Scientist: The target is a DUF4248 domain-containing protein from Aquimarina: MSGTIGKTNKRYKAVSKTVLHQAYQCSPYTFRQWIKKINRKLGSYSGGLYTPKQVKIIIDHLGEPPLLEDVIYQSKY

The starting antibody Fv, numbered sequentially along each chain, is: VH: EVQLVESGGGLVKPGGSLKLSCTASGFTFSNYGMSWVRQTPEKRLEWVAFISSSGSYTYYPDTVKGRFTISRDNAENTLYLQMSSLKSEDTAIYYCARRNMMFLDYWGLGTTLTVSS VL: DIQMTQSPSSLSASLGGRVTITCKASQDIYGPLAWYQHKPGKGPRLLIHYANTLQPGIPSRFSGSGSGRDYSFSISNLEPEDVATYYCLQGYYYGSFGAGTKLELK

The predicted pose of the binder on its target:
């Protein structure tokens, strides 16, 4: 399938810090240190969840977690 | 298997410009951030540029900031490095490397840039 | 930027021996420390990531350890194919390399 812009975008879930650091298979403390350098870009963590936009910023910075399925919708066409 | 093939190296005079390319295959290119890393004649490895998987985030060390631009075309599985205002200290072998979880797990064989009068 | 101080700059050792290379970071890096093997004419080869985790297919005679700022890499039972230059990389903040260690056999 030749790529047309927009057809292959991942859809990230809104997920808690706990879901994220577990997906990265690291402790909450380690995870906080890993994202410390992008805290300004991330903005605040409110309501117990990172938004899909914030999840994308984290994944752009750290790379995809080992348990990626925990943070994306399983897209079906 | 993962393959990264760099091209576009050559001989350039100081102040010149050159664009490097890296063609990727064997993996979903758009899922990975990518870097350019260079090896100087002194055998030092120097990170040169980073671009996120979507292309929305780039970062450069001060040594090249403003002179080098990393970009990617996810539809063509290709990474680019546009270099301008080249200096003799930019002489190096330039490697394309795939970022996986804060590490560079696969590298190409490199393409050589020589900046000389 | 995070500076990685790698030592020694060169080593000479006998077949079957053991060598140890160190890297010290200018600040805590919280785990993402990698070790690479580089031979002329090839791209660097990832041996170890997260300080002590071997990449698939890498022999167990390669090992790594450390935390915080202080990291070590060892090769036991040295073989001729181990002649190479070795580099550490911190992946915590956009990557920076140690200066490298050239390994030769006596």
């Amino acid at each position: 399938m030749s790529g047309t812009i927009g057809k292959t975008n991942k859809r990230y879930k809104a997920v808690s810090k706990t879901v994220l650091h577990q997906a990265y298979q690291c402790s909450p403390y380690t995870f906080r240190q890993w994202i410390k350098k992008i805290n300004r870009k991330l903005g605040s963590y409110s309501g117990g969840l990172y938004t899909p936009k914030q999840v994308k910023i984290i994944i752009d910075h750290l790379g995809e977690p080992p348990l990626l399925e925990d943070v994306i919708y399983q897209s079906k066409y | 298997e993962v393959q990264l093939v760099e091209s576009g190296g050559g001989l350039v005079k100081p102040g010149g410009s050159l664009k490097l390319s890296c063609t990727a295959s064997g993996f979903t290119f758009s899922n990975y951030g990518m870097s350019w890393v260079r090896q100087t004649p002194e055998k030092r490895l120097e990170w040169v540029a980073f671009i996120s998987s979507s292309g929305s985030y780039t970062y450069y060390p001060d040594t090249v900031k403003g002179r080098f631009t990393i970009s990617r075309d996810n539809a063509e599985n290709t990474l680019y490095l546009q270099m301008s205002s080249l200096k003799s200290e930019d002489t190096a072998i330039y490697y394309c490397a795939r970022r996986n979880m804060m590490f560079l797990d696969y590298w190409g064989l490199g393409t050589t840039l020589t900046v000389s009068s | 930027d995070i500076q990685m101080t790698q030592s020694p700059s060169s080593l000479s050792a006998s077949l079957g021996g053991r060598v140890t290379i160190t890297c010290k970071a200018s600040q805590d890096i919280y785990g993402p420390l990698a070790w690479y093997q580089h031979k002329p004419g090839k791209g660097p080869r990832l041996l170890i990531h997260y300080a002590n985790t071997l990449q698939p297919g890498i022999p167990s005679r390669f090992s790594g350890s450390g935390s915080g700022r202080d990291y070590s890499f060892s090769i036991s039972n040295l073989e001729p194919e181990d002649v190479a230059t070795y580099y550490c990389l911190q992946g915590y903040y956009y990557g920076s390399f140690g200066a490298g260690t050239k390994l030769e056999l006596k």

Colleague: All structures and binding effects here are computed, not measured.

Scientist: What is the verdict on heavy-chain G55L: tighter, looser or the same?

Colleague: Tighter, by prediction. This CDR-H2 glycine has no stable contact, and leucine only grazes target G6. The antibody shifts, gaining hydrogen bonds from heavy-chain S52 and S53 to target D60 and E64 while losing one to target K10, so the benefit may be indirect. This variant becomes the template.

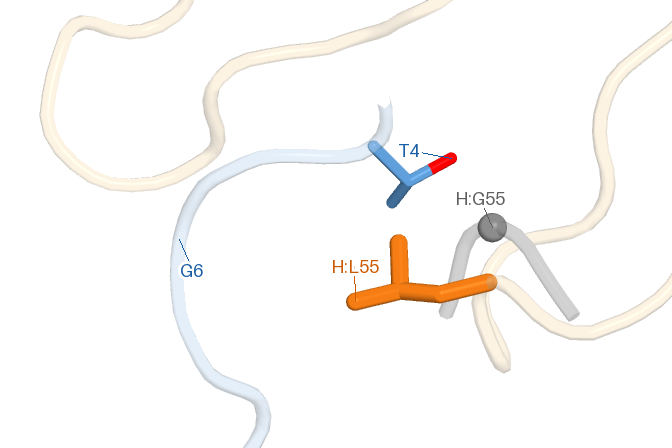
Heavy-chain G55L near target T4 and G6, with the old side chain gray, the new one orange and target residues blue. The close-ups each come from a single predicted structure, whose polar contacts are dashed; only those that persist from model to model count as bonds in the text.

Scientist: Would one expect light-chain Y30G to bind less well than the template?

Colleague: Yes, far weaker binding is expected. The CDR-L1 tyrosine rests against target Q33, and its backbone hydrogen-bonds to target W34. With glycine, no reliable complex emerges, perhaps because packing is lost and the loop loosens.

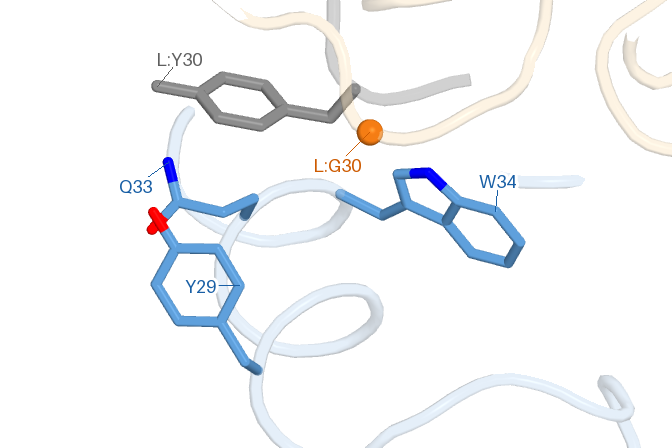
Light-chain Y30G with target Y29, Q33 and W34.

Scientist: How would you characterise light-chain Y50L?

Colleague: Predicted binding improves. Both residues pack against target W34 from CDR-L2, and a hydrogen bond from heavy-chain S56 to target D60 disappears. Leucine may fit the tryptophan ring better, though the contacts don't show why. The template takes this mutation.

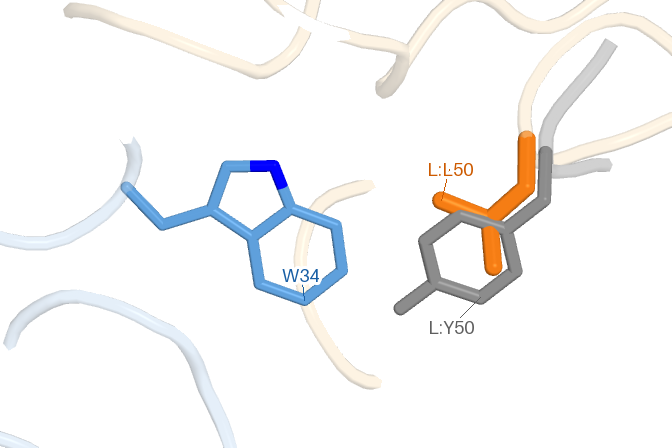
Light-chain Y50L beside target W34.

Scientist: Suppose this template carries light-chain Y30G. Is it a poorer binder?

Colleague: Yes, a much poorer one in the prediction. The tyrosine makes the same contacts with target Q33 and W34, and glycine again leaves the binding mode uncertain. The new leucine doesn't compensate.

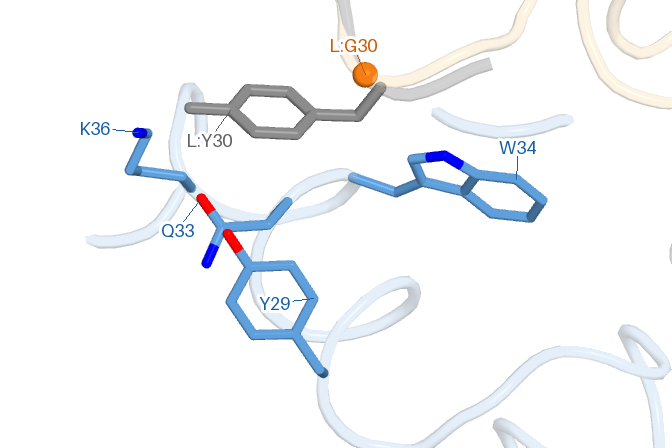
Light-chain Y30G overlaid on the earlier pose, with target Y29, Q33, W34 and K36.

Scientist: What does heavy-chain L55Y + light-chain Y93D do to binding?

Colleague: It impairs modelled binding. Heavy-chain Y55 lies against target G6, as leucine does, and light-chain D93 in CDR-L3 adds a salt bridge to target K37. Among other changes, light-chain Q27 loses its hydrogen bond to that lysine. A new charge pair guarantees no net gain, though neither mutation can be blamed alone.

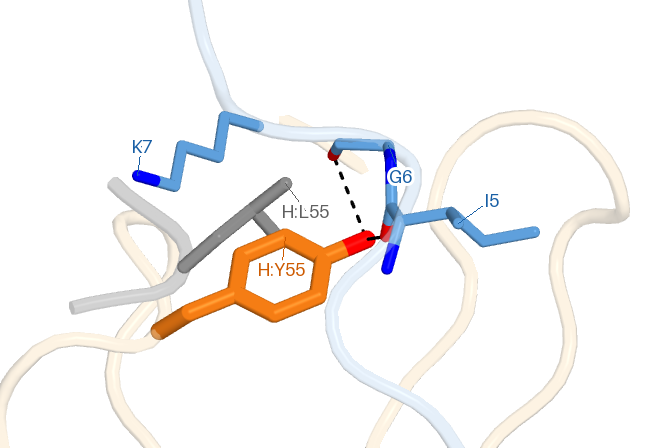
Heavy-chain L55Y with target I5, G6 and K7.

Scientist: Can you tell me whether light-chain P32T damages the interface?

Colleague: Binding is predicted to hold. Threonine sits against target W34 just as the CDR-L1 proline does, suggesting either small side chain serves. Extra heavy-chain packing brings no clear advantage, so the template keeps proline.

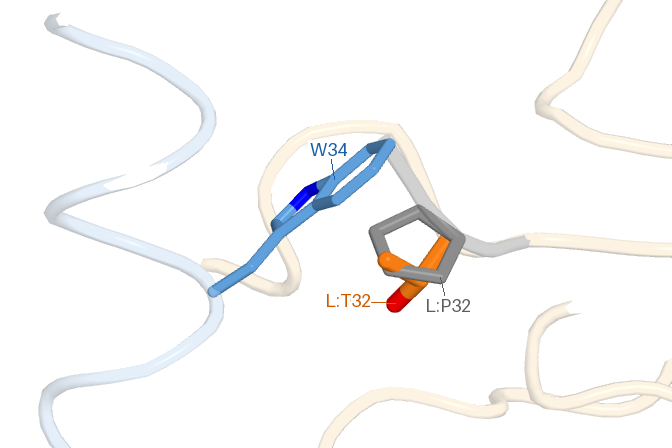
Light-chain P32T beside target W34.

Scientist: Is binding tighter, looser or the same with heavy-chain L55V?

Colleague: About the same, as computed. The template's leucine packs against target G6, while the shorter valine has no lasting contact, so that contact seems dispensable. Leucine stays.

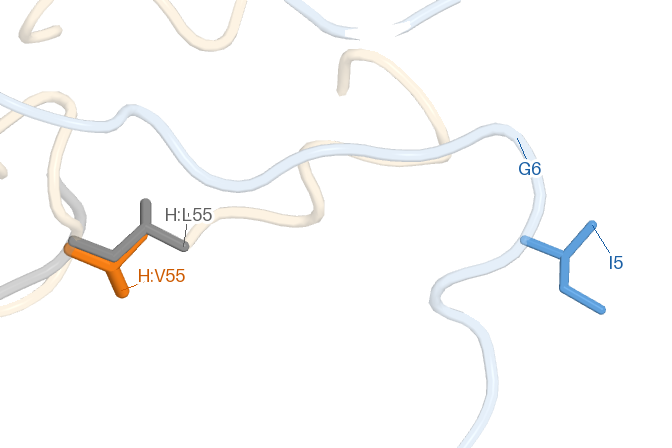
Heavy-chain L55V near target I5 and G6.

Scientist: Should one anticipate weaker binding from heavy-chain L55G?

Colleague: Yes, much weaker binding is anticipated. The antibody moves, and heavy-chain S52 and S53 lose hydrogen bonds to target D60 and K10. Since valine manages without touching target G6, I infer that a side chain here steadies CDR-H2 in a way flexible glycine cannot.

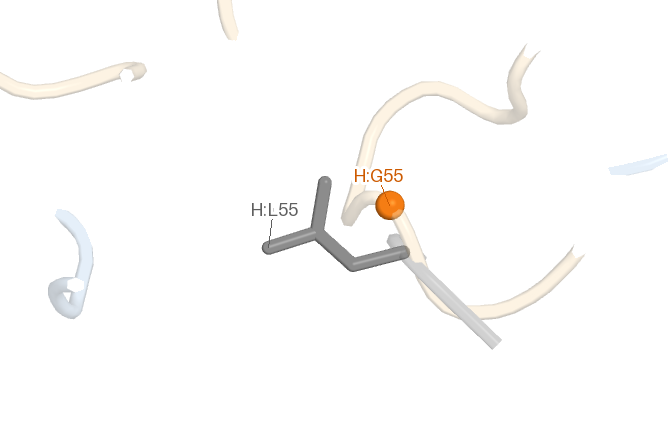
Heavy-chain L55G, with the old binder overlaid on the new pose.

Scientist: What is the outcome of heavy-chain G33R + heavy-chain Y57V + light-chain Y92R?

Colleague: Severely impaired binding is predicted, with no dependable placement. In the template, heavy-chain G33 and Y57 only brush the target, whereas light-chain Y92 packs against target Q33, W34 and K37. Arginine might crowd heavy-chain position 33 or spoil that aromatic packing, but the effects can't be separated.

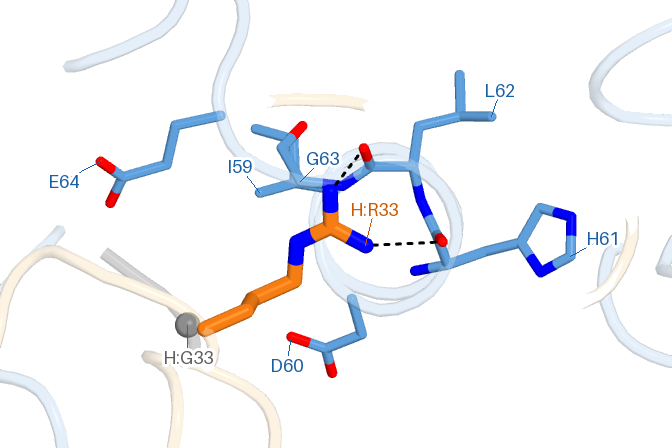
Heavy-chain G33R with target residues I59 through E64.

Scientist: With heavy-chain S56K present, would the antibody be a poorer binder?

Colleague: Yes, it is predicted to be far poorer. The CDR-H2 serine hydrogen-bonds to target K56, while lysine finds no steady partner, possibly because the positive charges repel. The antibody shifts, and heavy-chain S53 loses its bonds to target K10 and E64, though it gains one to target D60.

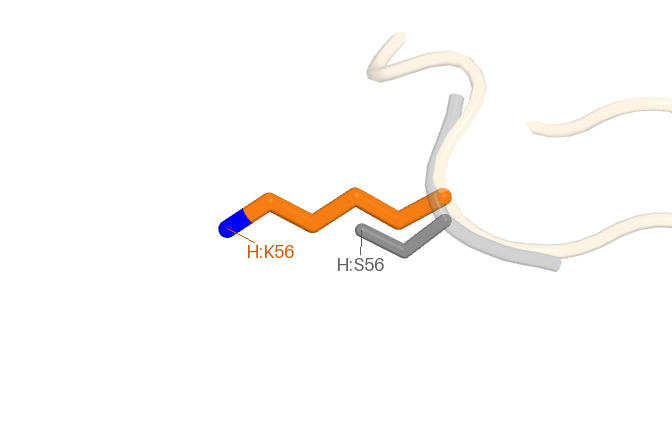
Heavy-chain S56K, with the old binder overlaid on the new pose.

Scientist: Explain what heavy-chain M101G does to binding.

Colleague: It greatly impairs computed binding. This CDR-H3 methionine nestles against target Y24, W34 and P66, a hydrophobic patch suited to a long, adaptable side chain. Glycine merely skims target L62, G63 and E64 in an altered pose, presumably leaving the patch unfilled.

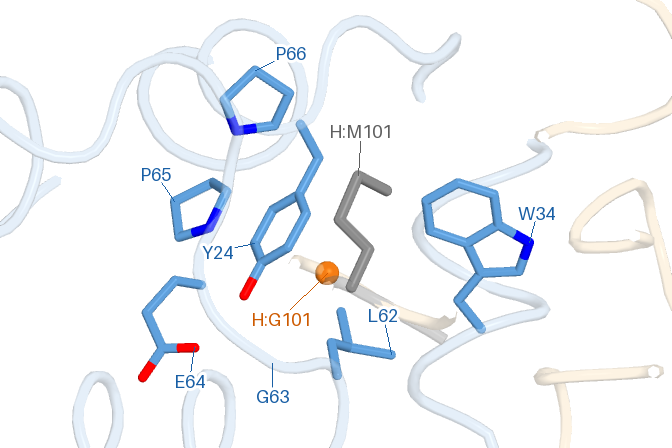
Heavy-chain M101G with target Y24, W34 and L62 through P66.

Scientist: Does heavy-chain M102I damage the interface?

Colleague: Yes, predicted binding suffers badly. This methionine packs against target W34 and L62 and bonds to the latter, backbone to backbone. Isoleucine gives no trustworthy complex. It is hydrophobic too, but branches next to the backbone, which may disturb that close pairing.

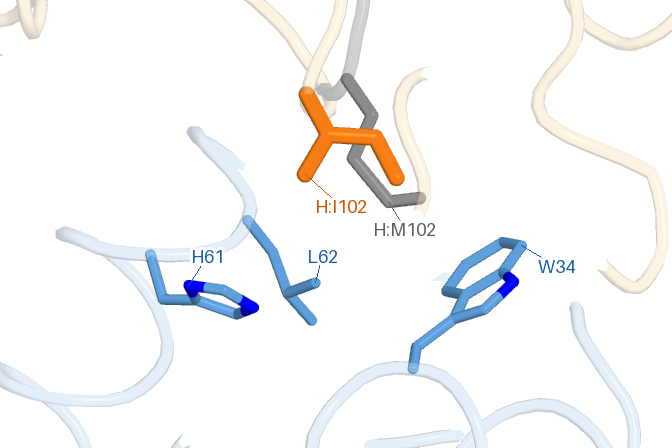
Heavy-chain M102I with target W34, H61 and L62.

Scientist: What is your verdict on heavy-chain S54T + heavy-chain M101G + light-chain Y93F?

Colleague: Far looser by prediction, with the placement unresolved. In the template, heavy-chain S54 hydrogen-bonds to target D60 and light-chain Y93 leans on target K37. Losing heavy-chain M101 is very harmful alone and could explain this, so we learn little about the two conservative mutations.

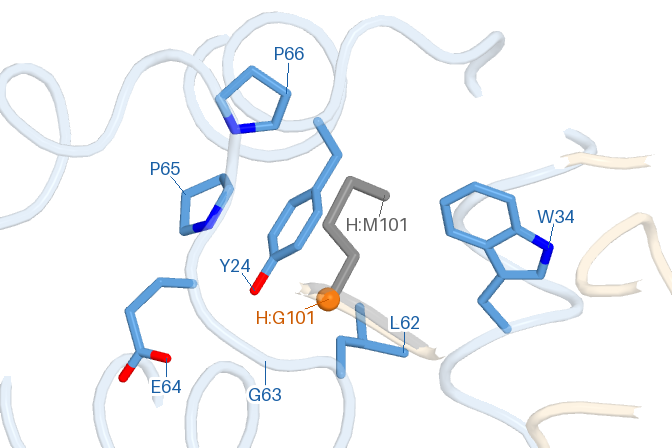
Heavy-chain M101G overlaid on the earlier pose, with target residues including Y24, W34 and P66.

Scientist: Would you expect heavy-chain N31P to bind less well than the template?

Colleague: Yes, a large loss is expected. The CDR-H1 asparagine lightly touches target K10, E64 and L68, and proline still grazes the first two. But the antibody shifts, and heavy-chain S52 and S53 lose hydrogen bonds to target D60, K10 and E64. Proline's constrained backbone may reshape the loop and displace its neighbours.

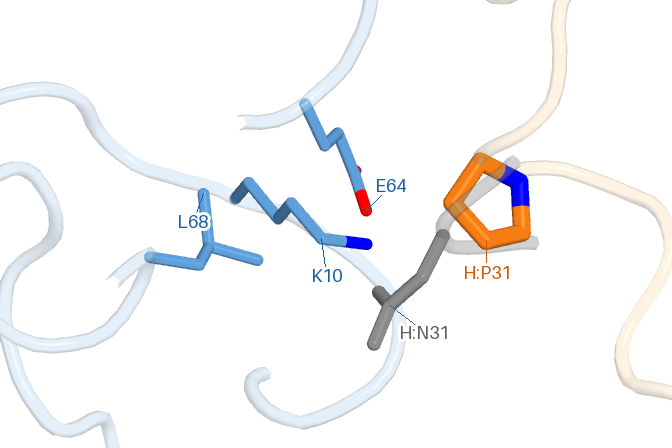
Heavy-chain N31P with target K10, E64 and L68.

Scientist: Characterise heavy-chain F50K + S54V for me.

Colleague: Modelled binding improves. Heavy-chain position 54 trades contacts with target K56 and D60 for packing against target K10 and Y12, whose aliphatic stem and ring suit valine. In the shifted pose, heavy-chain L55 also reaches target Y12. Heavy-chain F50 hardly touches target D60, and its replacement has no stable contact. Both mutations enter the template, their shares unresolved by this variant.

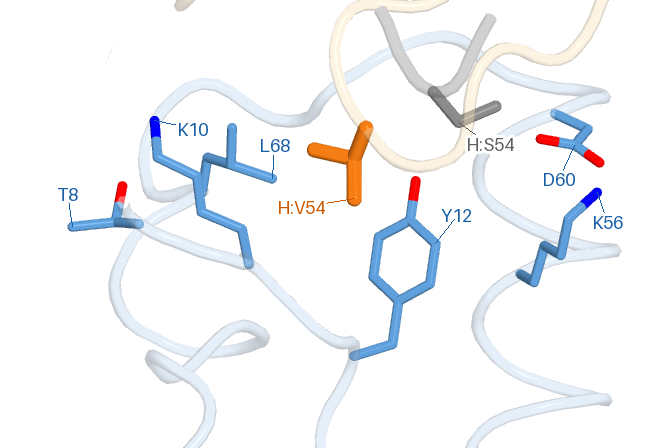
Heavy-chain S54V with target residues including K10, Y12, K56 and D60.

Scientist: Suppose heavy-chain G33A + light-chain Y30I + light-chain Y92F were present. Would the binder be poorer?

Colleague: No, about as good in the prediction, although the pose moves. Heavy-chain A33 brushes target E64 as glycine does. Light-chain I30 keeps the contacts with target Q33 and W34 but drops a hydrogen bond to target K36. Light-chain F92, lacking the hydroxyl, loses the bond to target Q33's backbone and packs against target W34, H61 and L62. Bulk may matter more than hydroxyls here. The template is unchanged.

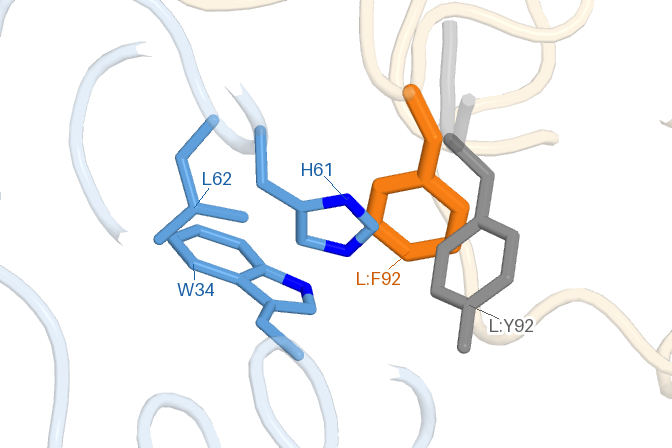
Light-chain Y92F with target W34, H61 and L62, the old binder overlaid on the new pose.

Scientist: How does heavy-chain L55Y + light-chain N52S + light-chain Y94H affect binding?

Colleague: It enhances predicted binding, and the template takes all three. Heavy-chain Y55 keeps leucine's packing against target R11, Y12 and K56 and adds a hydrogen bond to target Y12's backbone. Neither light-chain position has a steady contact before or after. The new bond is a plausible contributor, though not isolated. The earlier variant with this tyrosine has a different companion mutation and places it against target G6.

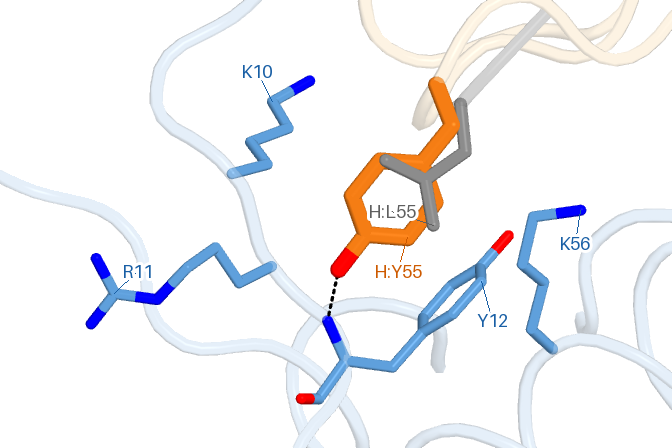
Heavy-chain L55Y with target K10, R11, Y12 and K56.

Scientist: Can you say whether heavy-chain V54S harms the interface?

Colleague: Yes, binding is predicted to suffer. Serine regains its hydrogen bond to target D60, and neighbouring serines gain bonds too. But the packing against target K10 and Y12 goes, as does heavy-chain S53's backbone bond to target E64. Valine's arrangement seems worth more in this setting, so it stays.

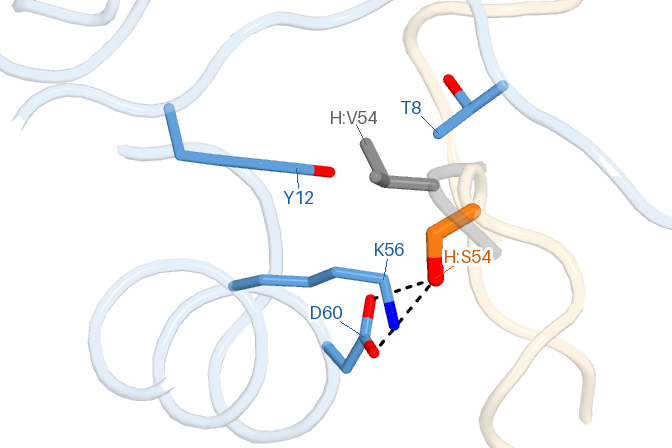
Heavy-chain V54S with target T8, Y12, K56 and D60, the old binder overlaid on the new pose.

Scientist: Which design is best overall?

Colleague: It carries heavy-chain F50K + S54V + G55Y and light-chain Y50L + N52S + Y94H. Its interface is confidently modelled, and its predicted binding is far better than the starting design's: VH: EVQLVESGGGLVKPGGSLKLSCTASGFTFSNYGMSWVRQTPEKRLEWVAKISSVYSYTYYPDTVKGRFTISRDNAENTLYLQMSSLKSEDTAIYYCARRNMMFLDYWGLGTTLTVSS VL: DIQMTQSPSSLSASLGGRVTITCKASQDIYGPLAWYQHKPGKGPRLLIHLASTLQPGIPSRFSGSGSGRDYSFSISNLEPEDVATYYCLQGYYHGSFGAGTKLELK

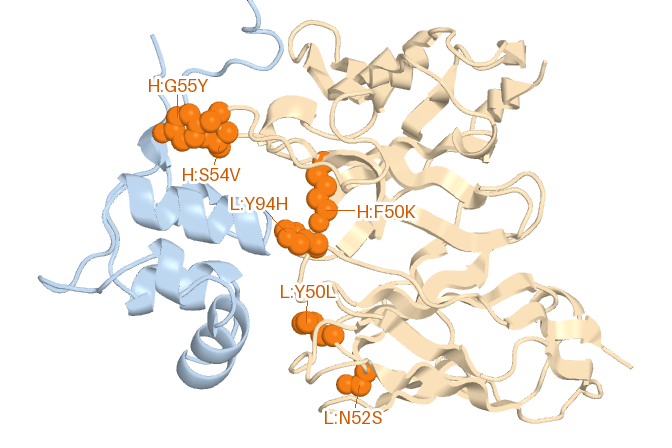
The final complex, with the target pale blue, the binder pale orange and side chains that differ from the start as orange spheres.

Scientist: What does this target want from a binder?

Colleague: The predictions favor hydrophobic packing around target W34: methionines at heavy-chain 101 and 102, leucine at light-chain 50, a bulky residue at light-chain 30 and probably an aromatic at light-chain 92. CDR-H3 also pairs its backbone with target L62 and E64. Against target K10, R11, Y12 and K56, they favor valine at heavy-chain 54 and a substantial side chain at 55, tyrosine in the best design.

They argue against glycine at light-chain 30 or heavy-chain 55 and 101, and, in the heavy chain, against proline at 31, lysine at 56 and isoleucine at 102.